Researcher: The target is an anti-anti-sigma factor from Colwelliaceae: MTVSRRISPDGKELVIAIDARFDFSLHQLFRDAYTSITTQDLSYVLDLSKTEYMDSSALGMILLLKDHVQLYAGQLTISKPSETVRKILEIAQFQRLMTIE

The starting binder is an antibody Fv: VH: EVQLLESGGGLVQPGGSLRLSCAASGFIFSFAFMSWVRQAPGKGLEWVSSIIVVTGITYYADSVKGRFTISRDNSKNTLYLQMNSLRAEDTAVYYCARLKLHMHPISVSMDVWGQGTTVTVSS VL: QAVLTQPASLSASPGASASLTCTLRSGINVGDYGIYWYQQKPGSPPQYLLRYYSDSNKQQGSGVPSRFSGSKDASANAGILLISGLQSEDEADYYCMISNFFIIVFGGGTKLTVL

Backbone model:
């Protein structure tokens, strides 16, 4: 699976992890990871630590996740992007929209 | 099939204004990176402007800064170029293009081009 | 002091090879950039051909024949488009391009004539 999800031991975080390539081929799997989650005030973590490639479609998919998170009063954090993935996020100014760690 | 179609070109006097449109189809426009490129008669290609559609962040060539504005309407899948204070040297065919991101190094190709719309600035 | 310099014209015979150069100005190293190539026929928009960064990091445009290939000449600080097995339909203008994120620079273009 190139998209995985887990709930943290304390139940307060939903972690979605992307392996290797984050592009439009993951569109359905990525949406399926969060669309059924209606929990209020949940923290979402998008773990990009194993993500080697990201394109413009991935940026749009992250924004759809952010819309879902906001609908349920949650928070979105991007975790551990590589140097190159971080540069893509920063040039698109995603740090103004979400936390990038 | 990915398609881009420019419109709005025409004849305009120096100092005038014109708005170009580029209708996009066959891809998710809101996820795209888009650009305008122009070509004066008998001359080469000149980059004009780029936009990150999703965030609205824009970039301009020095030759057009302060006069041209790139924008979009996601509900219409349409890219725009507002051109003000037009000069004779702005006479060109204007193309819209979709940008495809490449990594290592971070750069873009223009993988899809429209057929162009002609702007003539003449008294 | 153009960022990218291309010869204005080049001629080659059908069936031969043409080597089109794209030279970066001093202070900019060809090794640091992906070099992008576009073909434009009269009356038509440009079409993307290919990208070359290295032999392990290159990309052919959709539908572009394999007889079009990219390389670099580090000693000349240049990107190179090689067209082998030249055909009459290869007669066109060819532009090189580099980008830094979404800021884009084109070369002046080379008119290739197939005689």
């Amino acid at each position: 699976m190139t998209v995985s999800r887990r709930i943290s031991p304390d139940g307060k975080e939903l972690v979605i992890a992307i392996d290797a390539r984050f592009d439009f081929s993951l569109h359905q799997l990525f949406r399926d990871a969060y669309t059924s989650i209606t929990t209020q005030d949940l923290s979402y973590v998008l773990d990009l630590s194993k993500t080697e490639y990201m394109d413009s479609s991935a940026l749009g998919m992250i924004l759809l996740l952010k819309d879902h998170v906001q609908l349920y009063a949650g928070q979105l954090t991007i975790s551990k992007p590589s140097e190159t993935v971080r540069k893509i996020l920063e040039i698109a100014q995603f740090q103004r929209l979400m936390t990038i760690e | 099939e990915v398609q881009l179609l420019e419109s709005g070109g025409g004849l305009v006097q120096p100092g005038g204004s014109l708005r170009l449109s580029c209708a996009a189809s066959g891809f998710i426009f809101s996820f795209a990176f888009m650009s305008w490129v122009r070509q004066a008669p008998g001359k080469g290609l000149e980059w004009v402007s780029s936009i990150i559609v999703v965030t609205g962040i824009t970039y301009y060539a020095d030759s057009v800064k302060g006069r041209f504005t790139i924008s979009r309407d996601n509900s219409k899948n349409t890219l725009y170029l507002q051109m003000n204070s037009l000069r004779a040297e702005d006479t060109a065919v204007y193309y819209c293009a979709r940008l495809k991101l490449h990594m290592h190094p971070i750069s873009v190709s223009m993988d899809v081009w429209g057929q162009g719309t002609t702007v003539t600035v003449s008294s | 002091q153009a960022v990218l310099t291309q010869p204005a014209s080049l001629s080659a015979s059908p069936g031969a090879s043409a080597s089109l150069t794209c030279t970066l100005r001093s202070g900019i190293n060809v090794g640091d950039y992906g070099i992008y190539w576009y073909q434009q026929k009269p009356g038509s928009p440009p079409q993307y051909l290919l990208r070359y960064y290295s032999d392990s990091n290159k990309q052919q445009g959709s539908g572009v024949p394999s007889r079009f290939s990219g390389s670099k000449d580090a000693s000349a600080n240049a990107g190179i488009l090689l067209i082998s097995g030249l055909q009459s339909e290869d007669e066109a203008d060819y532009y090189c391009m580099i980008s830094n994120f979404f800021i884009i620079v084109f070369g002046g273009g080379t008119k290739l004539t197939v005689l």

How does it sit?

Modeller: Numbering sequentially along each chain, heavy-chain CDR-H1 lies against target Phe24 and the helix beginning at Ser56. CDR-H2 reaches target Leu63 and Ala92 to Phe94, CDR-H3 covers the area around Ile88, and light-chain CDR-L3 meets Ile91. All structures and binding effects here are computed predictions, not experimental findings.

Researcher: Tighter or looser binding after heavy-chain Phe31→Asn, Val54→Ala and His104→Lys? Phe31 contacts target Ser57, Gly60 and Leu64, with a backbone hydrogen bond to Ser56. Val54 meets target Leu63, and His104 meets Thr84.

Modeller: Far looser, by prediction, with no reliable pose. Losing the aromatic ring may matter, but the three effects cannot be separated.

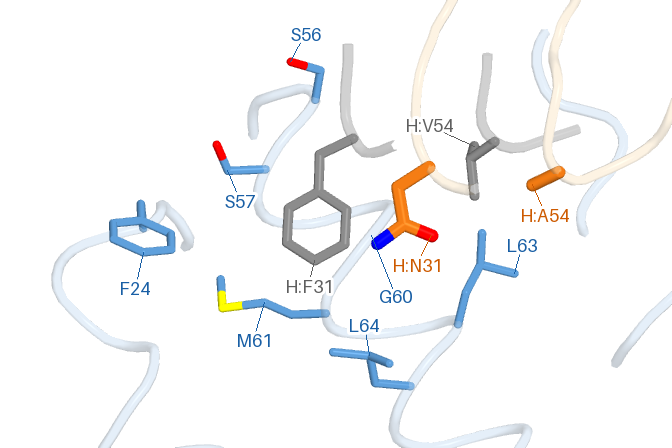
Heavy-chain Phe31→Asn and Val54→Ala near target Ser56, Gly60 and Leu63, with old side chains gray, new ones orange and target residues blue. Dashes in these pictures mark polar contacts in a single prediction; the text goes by what most predictions agree on, which may be fewer bonds.

Researcher: How do heavy-chain Phe33→Met, Thr55→Arg and Leu101→Gly affect the bound state? The originals touch target Ser56 and Leu59, Phe94, and Asp55 and Ile88, respectively.

Modeller: It is predicted to be greatly destabilised, and no clear placement emerges. Glycine may remove packing, while arginine brings charge to a nonpolar spot.

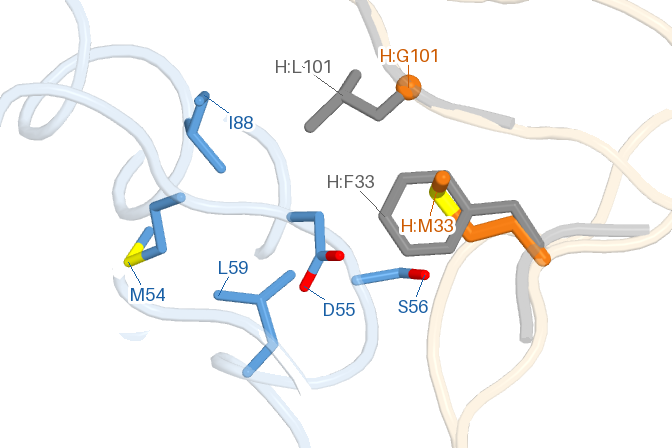
Heavy-chain Leu101→Gly and Phe33→Met, overlaid on the baseline pose near target Ser56 and Ile88.

Researcher: Do heavy-chain Phe31→Met and Tyr59→Phe with light-chain Phe102→Trp keep, gain or lose binding? Phe31 covers the target's Ser56 helix, while Tyr59 grazes target Ile91 and Phe102 rests on it.

Modeller: They are likely to lose a great deal. The pose is uncertain, so contacts cannot explain why.

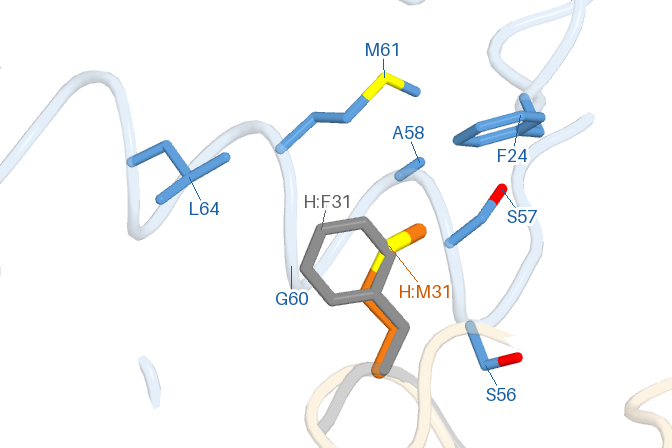
Heavy-chain Phe31→Met, overlaid on the baseline pose near target Phe24, Gly60 and Leu64.

Researcher: What's the verdict on heavy-chain Phe33→Leu and Val54→Ala? Phe33 touches target Ser56 and Leu59, and Val54 touches Leu63.

Modeller: Favourable: predicted binding improves greatly, and this becomes the baseline. Leu33 keeps target Ser56, Ala54 only brushes Leu63, and heavy-chain Phe31 gains target His27. Less bulk may let the loops settle against the helix, though neither mutation is isolated.

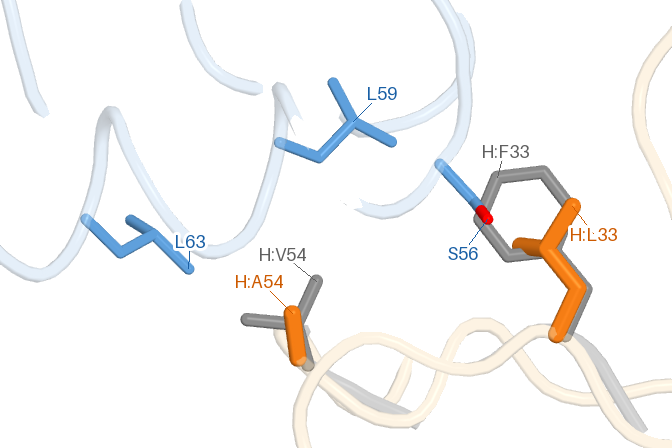
Heavy-chain Phe33→Leu and Val54→Ala beside target Ser56, Leu59 and Leu63.

Researcher: How's binding affected by heavy-chain Thr55→Asn and Ile57→Val with light-chain Phe101→Met? The originals meet target Phe94, Gln93 and Ile91, respectively.

Modeller: Positively, in the model, and all three carry forward. Val57 and Met101 keep those partners, while Asn55 contacts target Leu63 and hydrogen-bonds to the Ala92 backbone. That may help offset heavy-chain Phe31 losing its bond to target Ser56.

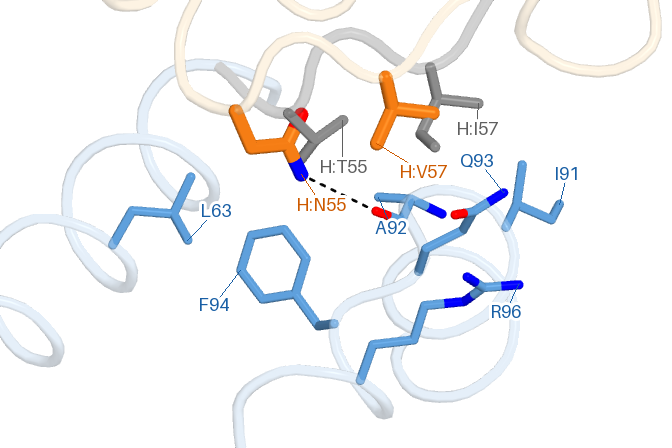
Heavy-chain Thr55→Asn and Ile57→Val near target Leu63, Ala92 and Gln93.

Researcher: Tighter or looser after heavy-chain Leu33→Phe, Ala54→Val and Asn55→Thr? Leu33 touches target Ser56, Ala54 skims Gly60 and Leu63, and Asn55 bridges Leu63 and Ala92.

Modeller: Much looser, as modelled. Phe33 regains target Leu59 and Val54 packs against Leu63, but Thr55 lacks the hydrogen bond. The added packing apparently does not compensate.

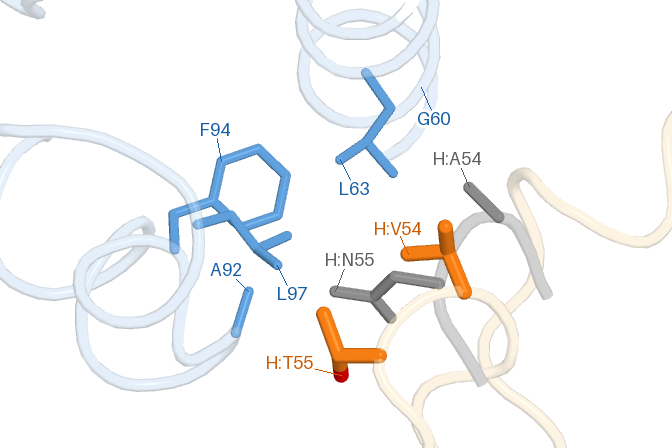
Heavy-chain Asn55→Thr and Ala54→Val near target Leu63 and Ala92.

Researcher: What happens to the bound state with heavy-chain Leu33→Phe, Met103→Phe and His104→Glu? Leu33 meets target Ser56, Met103 spans Tyr53, Met54, Thr84 and Ile88, and His104 meets Thr84.

Modeller: It is strongly destabilised in the prediction, with no dependable pose. A rigid ring might fit poorly where methionine bends, but the other mutations could be responsible.

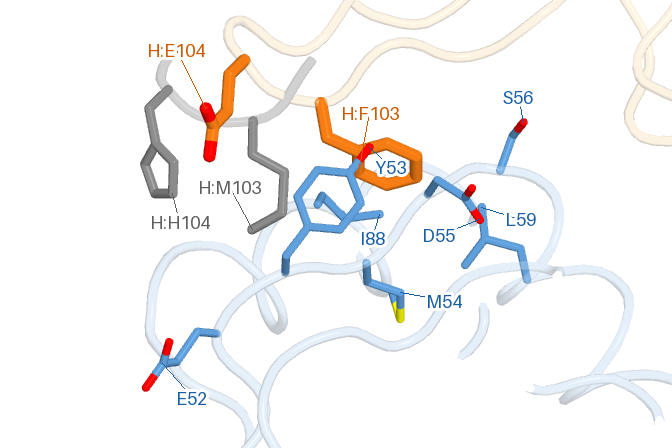
Heavy-chain Met103→Phe and His104→Glu near target Tyr53, Met54 and Ile88.

Researcher: Do heavy-chain Leu33→Phe and Asn55→Thr with light-chain Met101→Phe keep, gain or lose binding? Their current target partners are Ser56, Leu63 and Ala92, and Ile91, respectively.

Modeller: A large loss is expected. Both rings make contact, but Thr55 trades the bridge for target Phe94, plausibly a poor exchange.

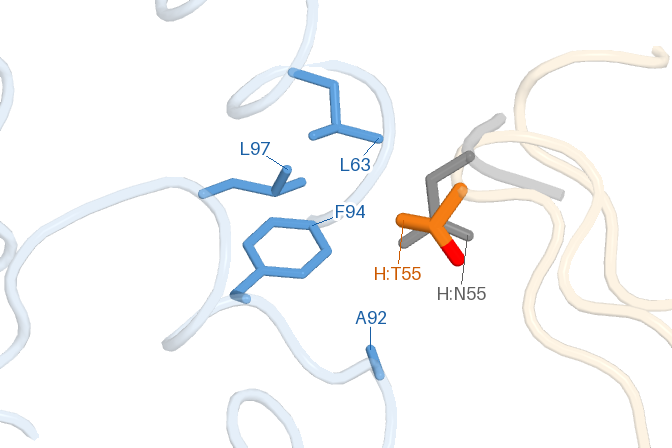
Heavy-chain Asn55→Thr beside target Leu63, Ala92 and Phe94.

Researcher: What's the verdict on heavy-chain Ala54→Pro with light-chain Met101→Phe? Alanine grazes target Gly60 and Leu63, and methionine rests on Ile91.

Modeller: Unfavourable, with weaker predicted binding. Proline still grazes target Leu63 and phenylalanine keeps Ile91, so contacts explain little.

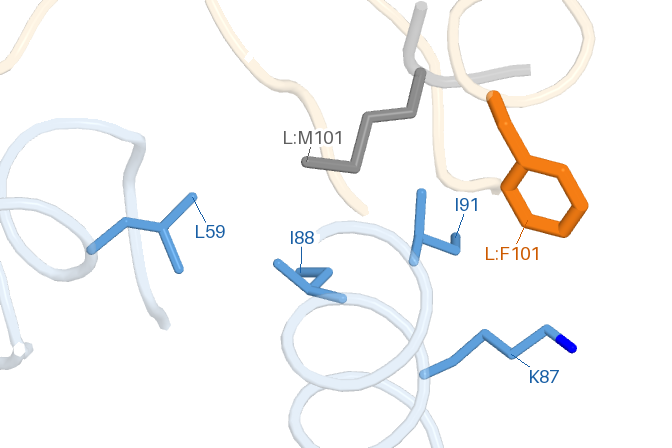
Light-chain Met101→Phe near target Ile88 and Ile91.

Researcher: How's binding affected by light-chain Phe102→Leu, where the ring lies against target Ile91?

Modeller: It isn't, really, by prediction, so the baseline stays. Leucine hardly reaches Ile91, suggesting that the ring's contact contributes little.

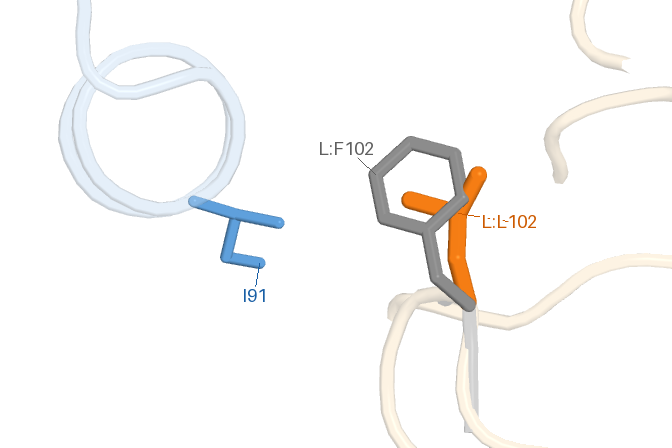
Light-chain Phe102→Leu beside target Ile91.

Researcher: Tighter or looser after heavy-chain Phe31→Asp and Asn55→Thr with light-chain Asn29→Ser? Phe31 nestles among target Phe24, His27, Ser57, Gly60, Met61 and Leu64. Asn55 bridges target Leu63 and Ala92, and Asn29 has no stable partner.

Modeller: Far looser is the prediction, without a convincing pose. Burying a charge in that largely nonpolar pocket is a plausible cause.

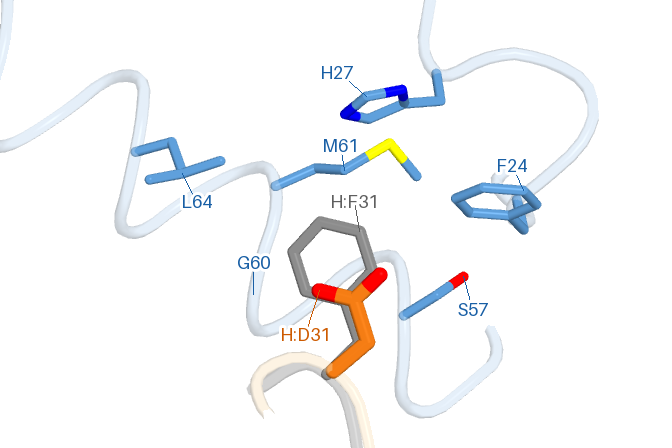
Heavy-chain Phe31→Asp, overlaid on the baseline pose near target Phe24, Met61 and Leu64.

Researcher: How does the bound state respond to heavy-chain Leu101→Arg and Ile106→Leu? Leu101 touches target Asp55 and Ile88, while Ile106 touches Thr84, Lys87 and Ile88.

Modeller: The model has it severely destabilised, with the placement unresolved. Despite nearby target Asp55, arginine may suit the Ile88 surface poorly, and leucine's different branching could also matter.

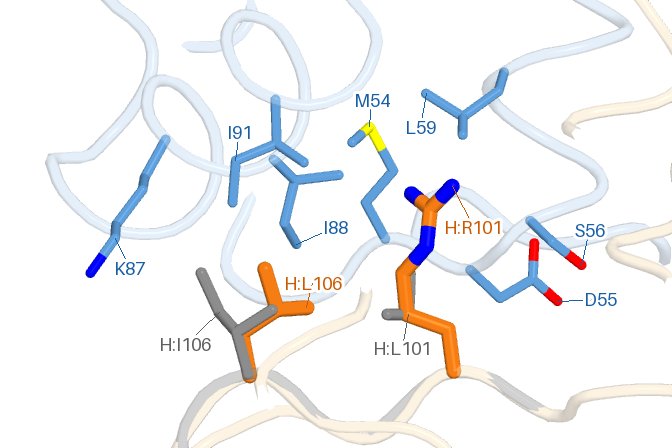
Heavy-chain Ile106→Leu and Leu101→Arg, overlaid on the baseline pose near target Asp55 and Ile88.

Researcher: Does heavy-chain Ala54→Ser keep, gain or lose binding? Alanine just brushes target Gly60 and Leu63.

Modeller: It is likely to keep it, and the baseline retains alanine. Serine skims those residues and Leu59, and heavy-chain Phe31 recovers its bond to target Ser56. Either small residue seems to fit.

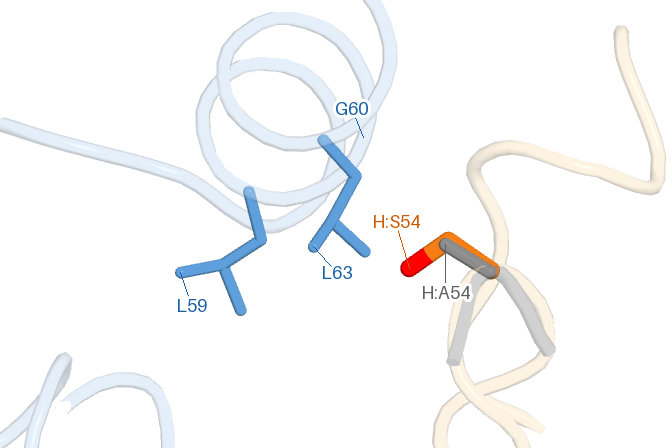
Heavy-chain Ala54→Ser beside target Leu59, Gly60 and Leu63.

Researcher: What's the verdict on heavy-chain Leu33→Phe and His104→Glu, currently touching target Ser56 and Thr84, respectively?

Modeller: Unfavourable, with much weaker computed binding. Phe33 adds target Leu59, but Glu104 loses Thr84 and heavy-chain Asn55 loses target Leu63. The ring may shift the neighbouring loop, though glutamate could share the blame.

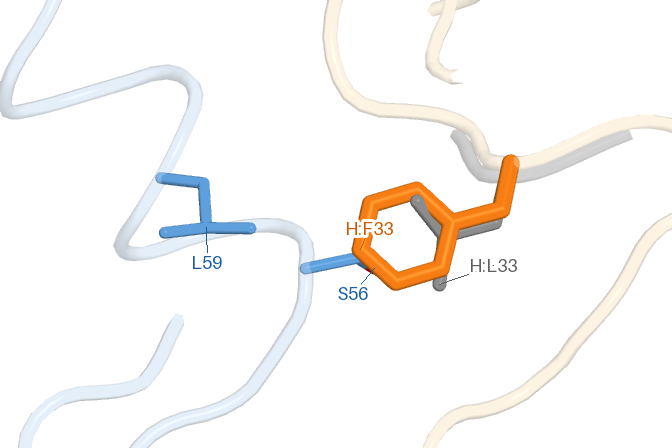
Heavy-chain Leu33→Phe beside target Ser56 and Leu59.

Researcher: How's binding affected by heavy-chain Leu33→Phe and Asn55→Thr with light-chain Asn100→Asp? Leu33 meets target Ser56, Asn55 bridges Leu63 and Ala92, and Asn100 has no lasting contact.

Modeller: Negatively, the model predicts. Phe33 adds target Leu59, and Asp100 stays unengaged. Thr55 keeps the bond to target Ala92 here but swaps Leu63 for Phe94. Heavy-chain Tyr59 loses its hydrogen bond to the target Ile91 backbone, which may contribute.

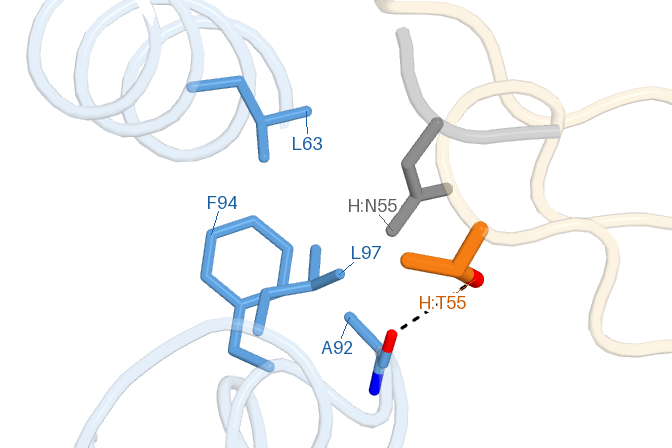
Heavy-chain Asn55→Thr near target Ala92 and Phe94.

Researcher: Tighter or looser after heavy-chain Asn55→Gly and light-chain Met101→Ile? Asparagine links target Leu63 and Ala92, and methionine meets Ile91.

Modeller: Looser, as computed. Isoleucine keeps Ile91, but glycine disengages. Heavy-chain Val53 picks up target Leu63 and Phe94, apparently without making up the difference.

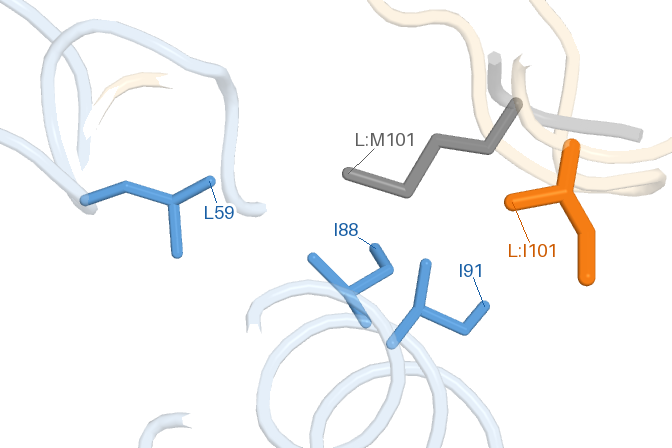
Light-chain Met101→Ile near target Ile88 and Ile91.

Researcher: How would you characterise the bound state after light-chain Asn100→Pro, at a position without consistent target contact?

Modeller: It is predicted to be stabilised, making this the baseline. Proline has no steady partner either, but heavy-chain Phe31 regains its backbone bond to target Ser56, and heavy-chain Tyr59 packs against target Ile91. Proline may act indirectly by stiffening CDR-L3.

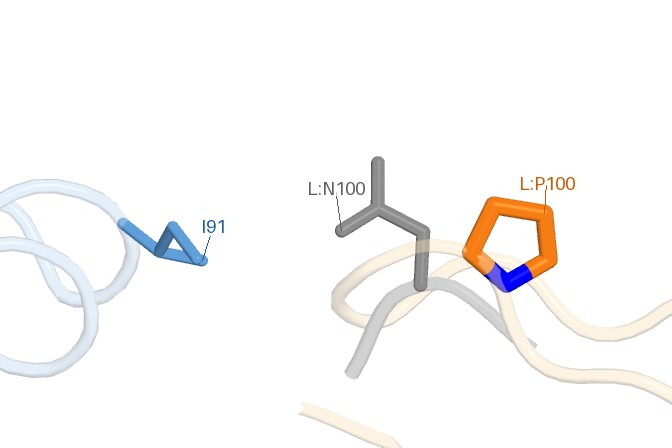
Light-chain Asn100→Pro with target Ile91.

Researcher: Do heavy-chain Asn55→Ser and Tyr59→Phe keep, gain or lose binding? Asn55 touches target Leu63 and bonds to Ala92, while Tyr59 both touches and bonds to Ile91.

Modeller: They are likely to lose heavily. Serine disengages, phenylalanine only grazes Ile91, and heavy-chain Phe31 loses its bond too. Heavy-chain Val53 and Val57 gain target Leu59 and Ala92, respectively, but the missing hydrogen bonds probably outweigh that.

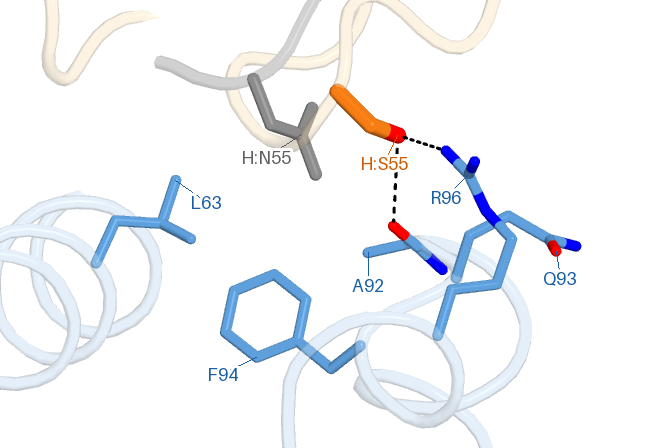
Heavy-chain Asn55→Ser near target Leu63 and Ala92.

Researcher: Which design ranks best overall?

Modeller: The variant with heavy-chain Leu33, Ala54, Asn55 and Val57 and light-chain Pro100 and Met101, predicted to bind far better than the start: VH: EVQLLESGGGLVQPGGSLRLSCAASGFIFSFALMSWVRQAPGKGLEWVSSIIVANGVTYYADSVKGRFTISRDNSKNTLYLQMNSLRAEDTAVYYCARLKLHMHPISVSMDVWGQGTTVTVSS VL: QAVLTQPASLSASPGASASLTCTLRSGINVGDYGIYWYQQKPGSPPQYLLRYYSDSNKQQGSGVPSRFSGSKDASANAGILLISGLQSEDEADYYCMISPMFIIVFGGGTKLTVL

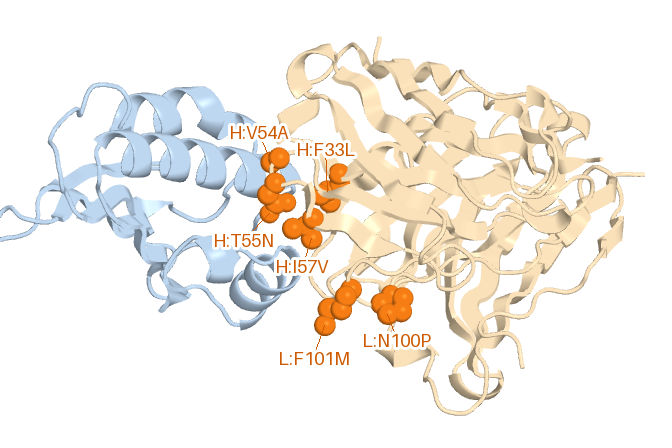
The final complex, with the target pale blue, the binder pale orange and side chains differing from the start as orange spheres.

Researcher: What does this target want from a binder?

Modeller: The predictions favour nonpolar packing supported by hydrogen bonds to the target backbone. On the heavy chain, aromatic Phe31 fills the pocket by target Phe24 and Leu64, while hydrophobic Leu101, Met103 and Ile106 surround target Ile88. Heavy-chain Asn55 and Tyr59 supply an amide and a hydroxyl for target Ala92 and Ile91.

They also favour modest bulk facing the target's Ser56 helix: leucine at heavy-chain 33 and alanine or serine at 54. On the light chain, proline helps at 100, methionine suits 101, and 102 accepts phenylalanine or leucine.

They argue against phenylalanine at heavy-chain 33, charge at heavy-chain 31, 101 or 104, and removing those hydrogen-bonding groups. These warnings come from combined mutations, so each position's share remains uncertain.